# Contacts between a designed minibinder and 3-oxoadipate enol-lactonase 2

The surface covered by the binder is a mixed one. An exposed strand and the loop after it offer histidine, isoleucine and proline, a neighbouring helix offers small residues beside glutamine and arginine, and acidic side chains stand at the edge. The target is bacterial 3-oxoadipate enol-lactonase 2, an enzyme of aromatic compound breakdown, and the sequence used here may be one domain of it. No laboratory affinity measurement supports what follows: the structures and the binding outcomes alike are computed.

Target sequence: MARTPEGTAYDLTGPLDAPHVVLIHGLGLSRHSTWGVIAPLLARHFRVLCYDLPGHGQSTPHPGPLTLTALSTQLISLMDRLDIPRAALVGFSLGGMINRRAALDHPARVTALAILNSPHERAPDLQARVAAQARDAAAGGPAATIDAALDRWFTPEFRAENPAKVDAIRQTVLATDPASYAAHRLVLAEGVTELIRPQPPLTPPALVMTCENDSGSTPAMAEAIASEIAGSQCHIHPALRHLGLIEAPQAFAGRLTQFLSRHA

Starting minibinder, 77 residues: MKYYTAKELKKMTAKEIIEYGEELLKENGGNVSEEKLKEILRAYYFAAPVDEFDDELLDKLEEYAEEYGLEKIKRYI

The predicted pose of the binder on its target:
Amino acid sequence: MARTPEGTAYDLTGPLDAPHVVLIHGLGLSRHSTWGVIAPLLARHFRVLCYDLPGHGQSTPHPGPLTLTALSTQLISLMDRLDIPRAALVGFSLGGMINRRAALDHPARVTALAILNSPHERAPDLQARVAAQARDAAAGGPAATIDAALDRWFTPEFRAENPAKVDAIRQTVLATDPASYAAHRLVLAEGVTELIRPQPPLTPPALVMTCENDSGSTPAMAEAIASEIAGSQCHIHPALRHLGLIEAPQAFAGRLTQFLSRHA
Amino acid sequence: MKYYTAKELKKMTAKEIIEYGEELLKENGGNVSEEKLKEILRAYYFAAPVDEFDDELLDKLEEYAEEYGLEKIKRYI
Repeated sequence: MARTPEGTAYDLTGPLDAPHVVLIHGLGLSRHSTWGVIAPLLARHFRVLCYDLPGHGQSTPHPGPLTLTALSTQLISLMDRLDIPRAALVGFSLGGMINRRAALDHPARVTALAILNSPHERAPDLQARVAAQARDAAAGGPAATIDAALDRWFTPEFRAENPAKVDAIRQTVLATDPASYAAHRLVLAEGVTELIRPQPPLTPPALVMTCENDSGSTPAMAEAIASEIAGSQCHIHPALRHLGLIEAPQAFAGRLTQFLSRHA
Repeated sequence: MKYYTAKELKKMTAKEIIEYGEELLKENGGNVSEEKLKEILRAYYFAAPVDEFDDELLDKLEEYAEEYGLEKIKRYI
């Protein structure tokens, strides 16, 4: 594990001469909680960079107002520090918003996008409700909502069979800096509007995935993202929920390897 | 012809699941339900080695979806 002078914790693994792949976790998670199984699998073939978002895992909080642009700047600054001129960007949930923002702002730095379980356009009333819930939840921190979130994030079968893994995710979310958690949740809720039908459109090769039963990042949303990126692939994993990549990491790693071997 | 349950599929290797899927389609054609195809796909994706997705079954399932108007199954392929 290394940390930059700016406070970003990261791991860089895999063959030195292989194409670079960056893995970006979601709200309340960490590079380890999200990518711990997938990253070693990808590192057989790729030079894999995993990092922690500000105030998550072992990264220090962001100084000042948090925006998608600030989060994409963290990513680009890390790539600059490590002398990585271009990379494929794999983003989960909020990370799938960050990788889209980075591709819009820094198109020369992005070879491919994998956008996993990431939200997209909502009806206006739902968008307003989601934004209001993110603002209201700031006072209670992640503890107020985590039990309900775990029920949505995992299938009932996985929760019954893997209580220790579910608890490890619970503890990761609860360990996130509360102010950072609240700020990132608001970016997740409100920042999606910056990514709808962008002009100019996203141009990198793209894989868009979600899980059939992800209620916050639905199949319809994945299909909408894919429809906005010419030539993209779209896949829906049967039956899984928001943290399907934790329940079936090999399935996600396999699809990612297939896509990245062609485009990274 | 053996009709494996989701629990039985979980115990099979990726190769066994793909061979079962091919045989099931060969013997039953349009009588294989969307739900059964999704079970087979789910089991395959859980079992498949990272470097070895077998495109032959996936192509056959896509052809099946097109032939029998099961457009929703394609999203899982």

On the target, the strand includes His235, Ile236 and His237, and Pro238 follows in the loop. The helix contributes Gln250, Ala253, Gly254 and Arg255, while Glu212 and Glu223 supply negative charge. In the starting model, the binder's third helix brings Lys38, Arg42, Tyr45 and Phe46 to this surface. The loop after it brings Val50, Asp51 and Phe53, and the end of the chain brings Arg75, Tyr76 and Ile77. This starting binder is the first incumbent, the design against which the next is compared.

## The chain terminus and the third helix

The first design carries the mutation isoleucine 77 to methionine, at the last residue of the binder. It is predicted to be tolerated, with binding about level with the incumbent, which stays in place. Ile77 contacts the target through its backbone, which hydrogen-bonds to Arg255. Met77 keeps that bond and adds one to His235. Both side chains are nonpolar and of similar size, which probably explains why so little changes.

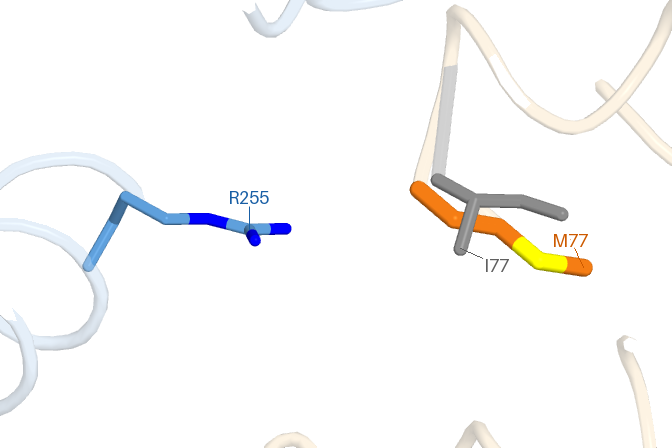
Close-up of isoleucine 77 to methionine, with the old side chain in gray, the new one in orange and the target's Arg255 in blue. These views use one predicted model apiece and draw its polar contacts as dashes; only those that persist from model to model count as bonds in the text.

The next design takes arginine 42 to alanine, in the middle of the third helix. Computed binding goes up by a large margin, and this design becomes the incumbent. Arg42 lies against the target's Pro238 and Ala239; Ala42 still meets Pro238. A small nonpolar side chain probably suits this nonpolar spot better than a long charged one. Nearby, the binder's Lys38 now also touches Pro238 and Asp51 meets the target's His45, while Phe46 loses Ala248.

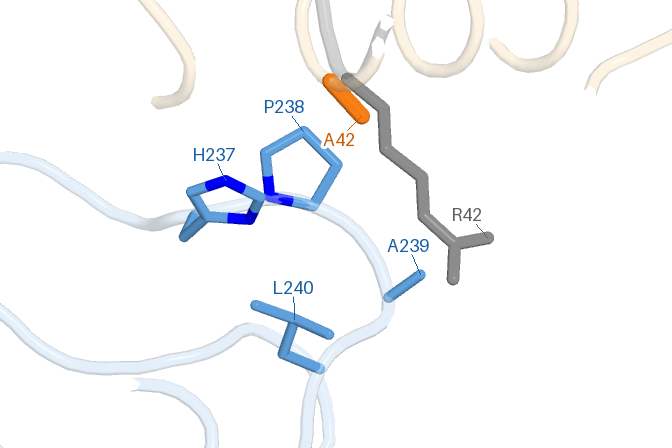
Close-up of arginine 42 to alanine, with the target's His237, Pro238, Ala239 and Leu240.

Leucine 25 to isoleucine is a mutation in the second helix, away from the target. The design is expected to be a weaker binder, and the incumbent remains. Neither side chain makes a steady contact with the target, so the interface does not explain the loss. An effect on the binder's own packing is possible, but the contacts cannot show it.

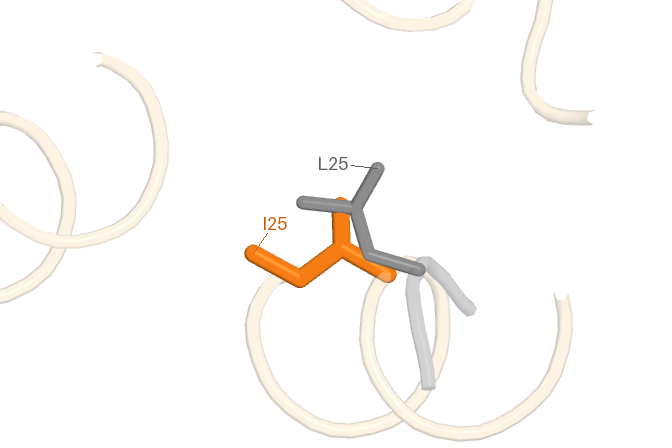
Close-up of leucine 25 to isoleucine, where no target residue is close enough to be drawn.

Back on the third helix, lysine 38 is changed to leucine. This is predicted to be severely damaging, and the incumbent is kept. Lys38 forms a salt bridge, a pairing of opposite charges, with the target's Glu212, and it also rests on Pro238. The model gives no reliable placement for the leucine variant, so its contacts cannot be read. The likely problem is that leucine is uncharged and leaves Glu212 without its partner.

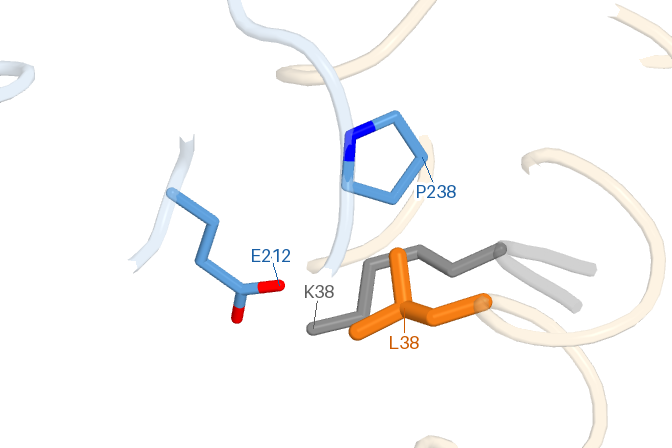
Close-up of lysine 38 to leucine, with the target's Glu212 and Pro238.

A further design puts isoleucine at the same position, lysine 38 to isoleucine. Predicted binding is again much weaker, and the incumbent stands. The same salt bridge and the same contact with Pro238 are at stake, and here too the new interface cannot be modelled dependably. Two nonpolar side chains of different shape fare alike, which fits the inference that the positive charge matters here.

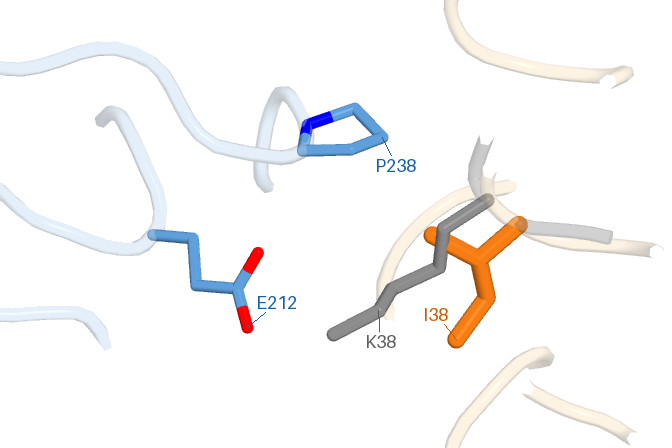
Close-up of lysine 38 to isoleucine, with the target's Glu212 and Pro238.

## The terminus again, and tyrosine 45

The mutation isoleucine 77 to glutamate returns to the end of the chain. Computed binding goes down sharply, and the design is not carried forward. In the incumbent, the backbone of residue 77 bonds to the target's Arg255; with glutamate, no trustworthy arrangement emerges. Methionine is tolerated here, so the added negative charge is the likelier fault, even with an arginine close by.

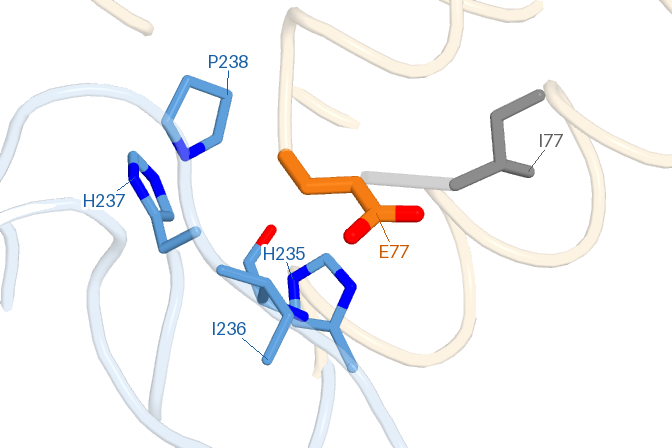
Close-up of isoleucine 77 to glutamate, laid onto the earlier design's pose, with the target's His235, Ile236, His237 and Pro238.

Tyrosine 45 to aspartate alters the third helix where it faces both the strand and the target's helix. The design is expected to be a far weaker binder, so the incumbent is retained. Tyr45 packs against His235 and Ala251 and hydrogen-bonds to Arg255. Asp45 still touches Ala251 and gains a salt bridge with Arg255, but it loses His235. The new charge pair apparently does not make up for the missing aromatic bulk.

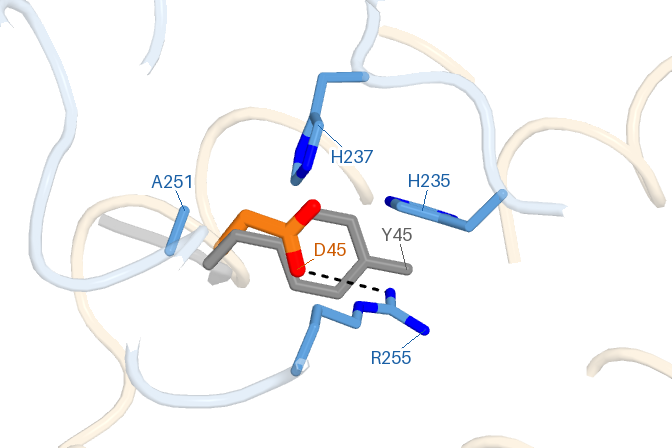
Close-up of tyrosine 45 to aspartate, with the target's His235, His237, Ala251 and Arg255.

## The loop after the third helix, and tyrosine 76

Two mutations come together in the next design, valine 50 to alanine and aspartate 54 to asparagine, both in the loop. Predicted binding is stronger, and the pair enters the incumbent. Val50 packs on the target's Leu41, Gln250, Ala253 and Gly254. Ala50 keeps only Gln250 and Ala253, but its backbone now hydrogen-bonds to Gln250. Asp54 has no steady contact, and Asn54 makes only a marginal one with Gln258. Phe46 gains Leu240 and Ala248, while Asp51 lets go of His45. The smaller residue at 50 may allow a closer approach, but the two mutations are not separated, so neither can claim the gain.

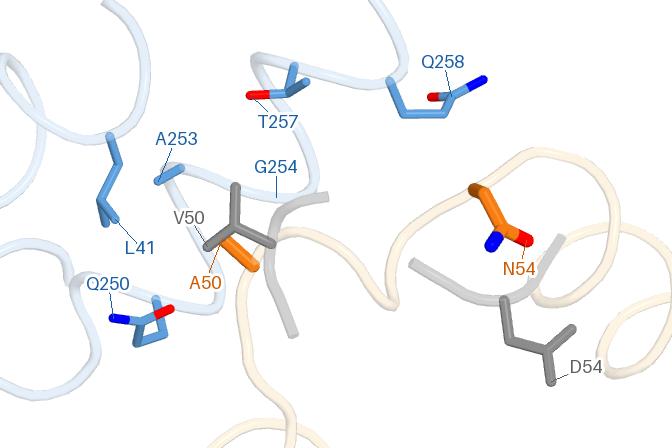
Close-up of valine 50 to alanine and aspartate 54 to asparagine, with the target's Leu41, Gln250, Ala253, Gly254, Thr257 and Gln258.

Tyrosine 76 to lysine changes the last helix. It is predicted to be strongly damaging, and the incumbent does not change. Tyr76 hydrogen-bonds to the target's Glu212 and packs on Glu212, Ile236 and Pro238. No dependable contacts can be read for Lys76. A positive charge might seem welcome near Glu212, yet it probably cannot replace the broad aromatic ring against isoleucine and proline.

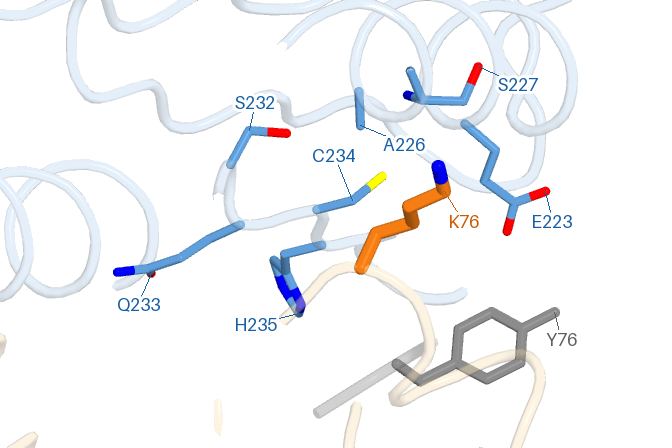
Close-up of tyrosine 76 to lysine, laid onto the earlier design's pose, with target residues that include Glu223, Ala226, Cys234 and His235.

In the loop once more, alanine 50 becomes serine. Computed binding goes down, and the incumbent holds. Ser50 keeps the backbone bond to Gln250 and the contact with Ala253, but no longer packs on Gln250; Phe46 also loses Leu240 and Ala248. Serine is nearly as small as alanine, so its added polarity is the more likely cause.

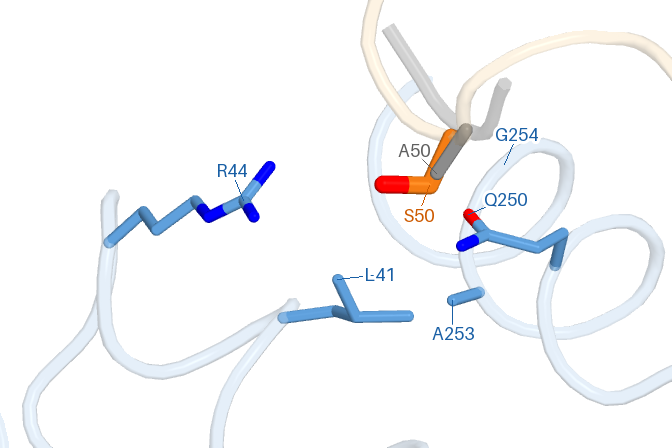
Close-up of alanine 50 to serine, with the target's Leu41, Arg44, Gln250, Ala253 and Gly254.

## Tyrosine 45 in company, and the last helix

Another design joins tyrosine 45 to asparagine with proline 49 to threonine. Predicted binding is far weaker, and neither mutation is kept. In the incumbent, Tyr45 packs on His235, His237 and Pro238 and bonds to Arg255, whereas Pro49 only grazes Gln250. The variant's interface is not modelled reliably. Losing the aromatic ring is a plausible cause, since aspartate alone also fails at 45, but the share of threonine 49 remains unknown.

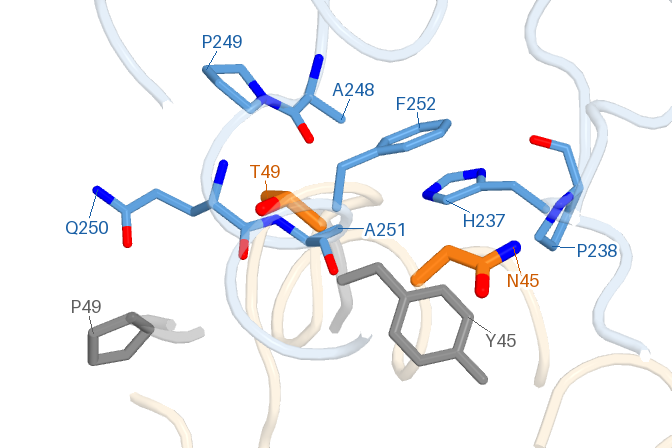
Close-up of tyrosine 45 to asparagine and proline 49 to threonine, laid onto the earlier design's pose, with target residues that include His237, Pro238, Ala248 and Gln250.

Tyrosine 45 to arginine is then paired with leucine 58 to alanine, the latter in the fourth helix. The pair is predicted to be highly damaging, and the incumbent survives. Tyr45 has the contacts just described, and Leu58 lightly touches Arg255; for the variant, no contacts can be assigned with confidence. Arginine is long but not aromatic, and its charge matches that of Arg255. Either could contribute, and so could the loss of Leu58.

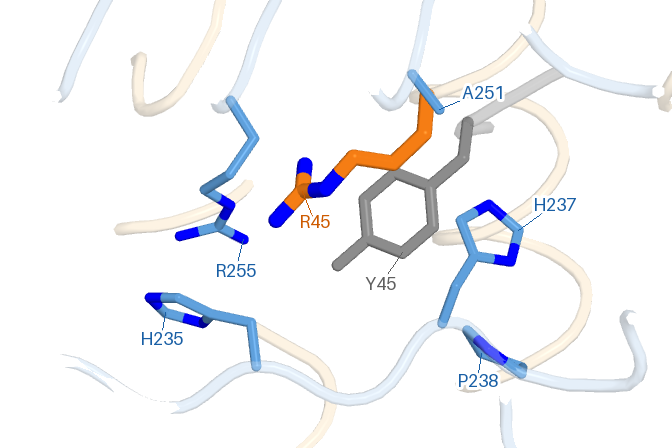
Close-up of tyrosine 45 to arginine, with the target's His235, His237, Pro238, Ala251 and Arg255.

Arginine 75 to glutamine and tyrosine 76 to leucine fall side by side in the last helix. The design is expected to be a much weaker binder and is set aside. Arg75 forms a salt bridge with Glu223, packs on Ile236 and shares a backbone-to-backbone hydrogen bond with it; Tyr76 covers Glu212, Ile236 and Pro238. The mutated interface has no reliable model. Glutamine lacks the charge to pair with Glu223, and leucine lacks the aromatic ring, but the two effects cannot be told apart.

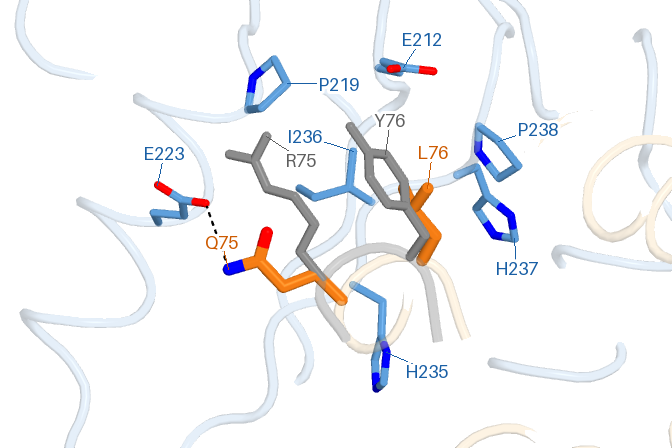
Close-up of arginine 75 to glutamine and tyrosine 76 to leucine, with the target's Glu212, Pro219, Glu223, His235, Ile236, His237 and Pro238.

## The loop and the second helix

Alanine 50 to aspartate tests a charge in the loop. Computed binding falls steeply, and the incumbent stays. Asp50 forms a salt bridge with the target's Arg44, but the backbone bond to Gln250 and the packing on Gln250 and Ala253 disappear, as does Phe46's contact with Leu240. One new charge pair seems a poor exchange for the close fit of a small nonpolar residue.

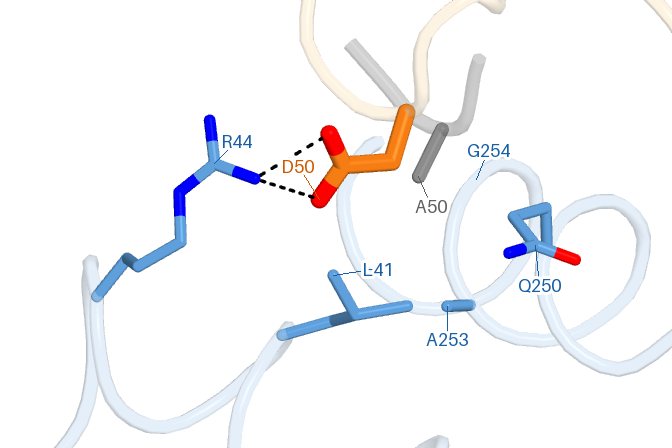
Close-up of alanine 50 to aspartate, with the target's Leu41, Arg44, Gln250, Ala253 and Gly254.

Isoleucine 18 to phenylalanine lies in the second helix, off the interface. The mutation is predicted to be advantageous, and the design becomes the incumbent. Neither side chain steadily contacts the target, and Phe46 even loses Leu240 and Ala248. The contacts therefore do not explain the gain; the larger aromatic side chain may act within the binder itself.

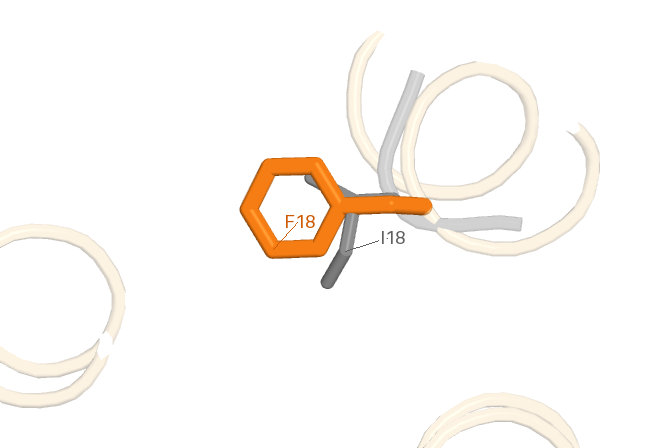
Close-up of isoleucine 18 to phenylalanine, where no target residue is close enough to be drawn.

This last incumbent is the best design overall, and its predicted binding is far stronger than that of the starting binder. It carries phenylalanine 18, alanine 42, alanine 50 and asparagine 54.

Final design: MKYYTAKELKKMTAKEIFEYGEELLKENGGNVSEEKLKEILAAYYFAAPADEFNDELLDKLEEYAEEYGLEKIKRYI

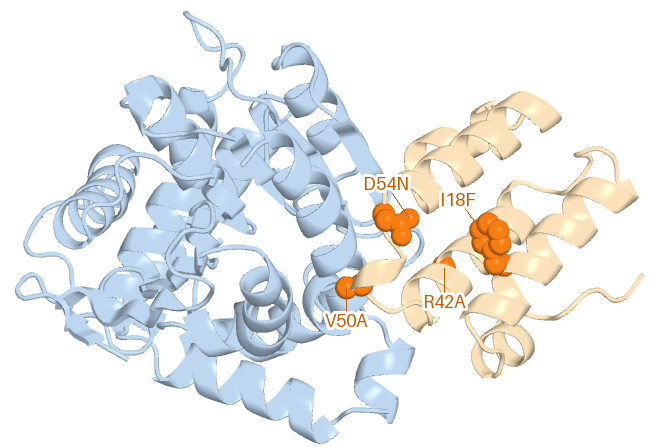
The whole final complex, with the target in pale blue, the binder in pale orange and the side chains that differ from the start as orange spheres.

## What this surface asks of a binder

The predictions favor a positive charge at position 38, facing the target's Glu212, since both nonpolar replacements fail. They favor tyrosine at 45, against His235, His237, Pro238 and Arg255: aspartate fails alone, and asparagine and arginine fail in company. Tyrosine also looks best at 76, over Glu212, Ile236 and Pro238, where lysine fails alone. Arginine at 75 is a sensible partner for Glu223, although its replacement was tried only alongside a change at 76.

Where the binder meets Pro238 through position 42, a small nonpolar residue is preferred to arginine. Alanine also suits position 50, beside Gln250 and Ala253; serine is predicted to be worse and aspartate much worse, while the advantage over valine is known only together with asparagine 54. At the chain's end, a nonpolar residue is the safer choice, and glutamate is best avoided.

Two cautions remain. A new salt bridge does not ensure a better prediction, as aspartate shows at both 45 and 50. And residues that never touch the target, such as 18 and 25, can still shift the predicted outcome, for reasons the contacts do not reveal.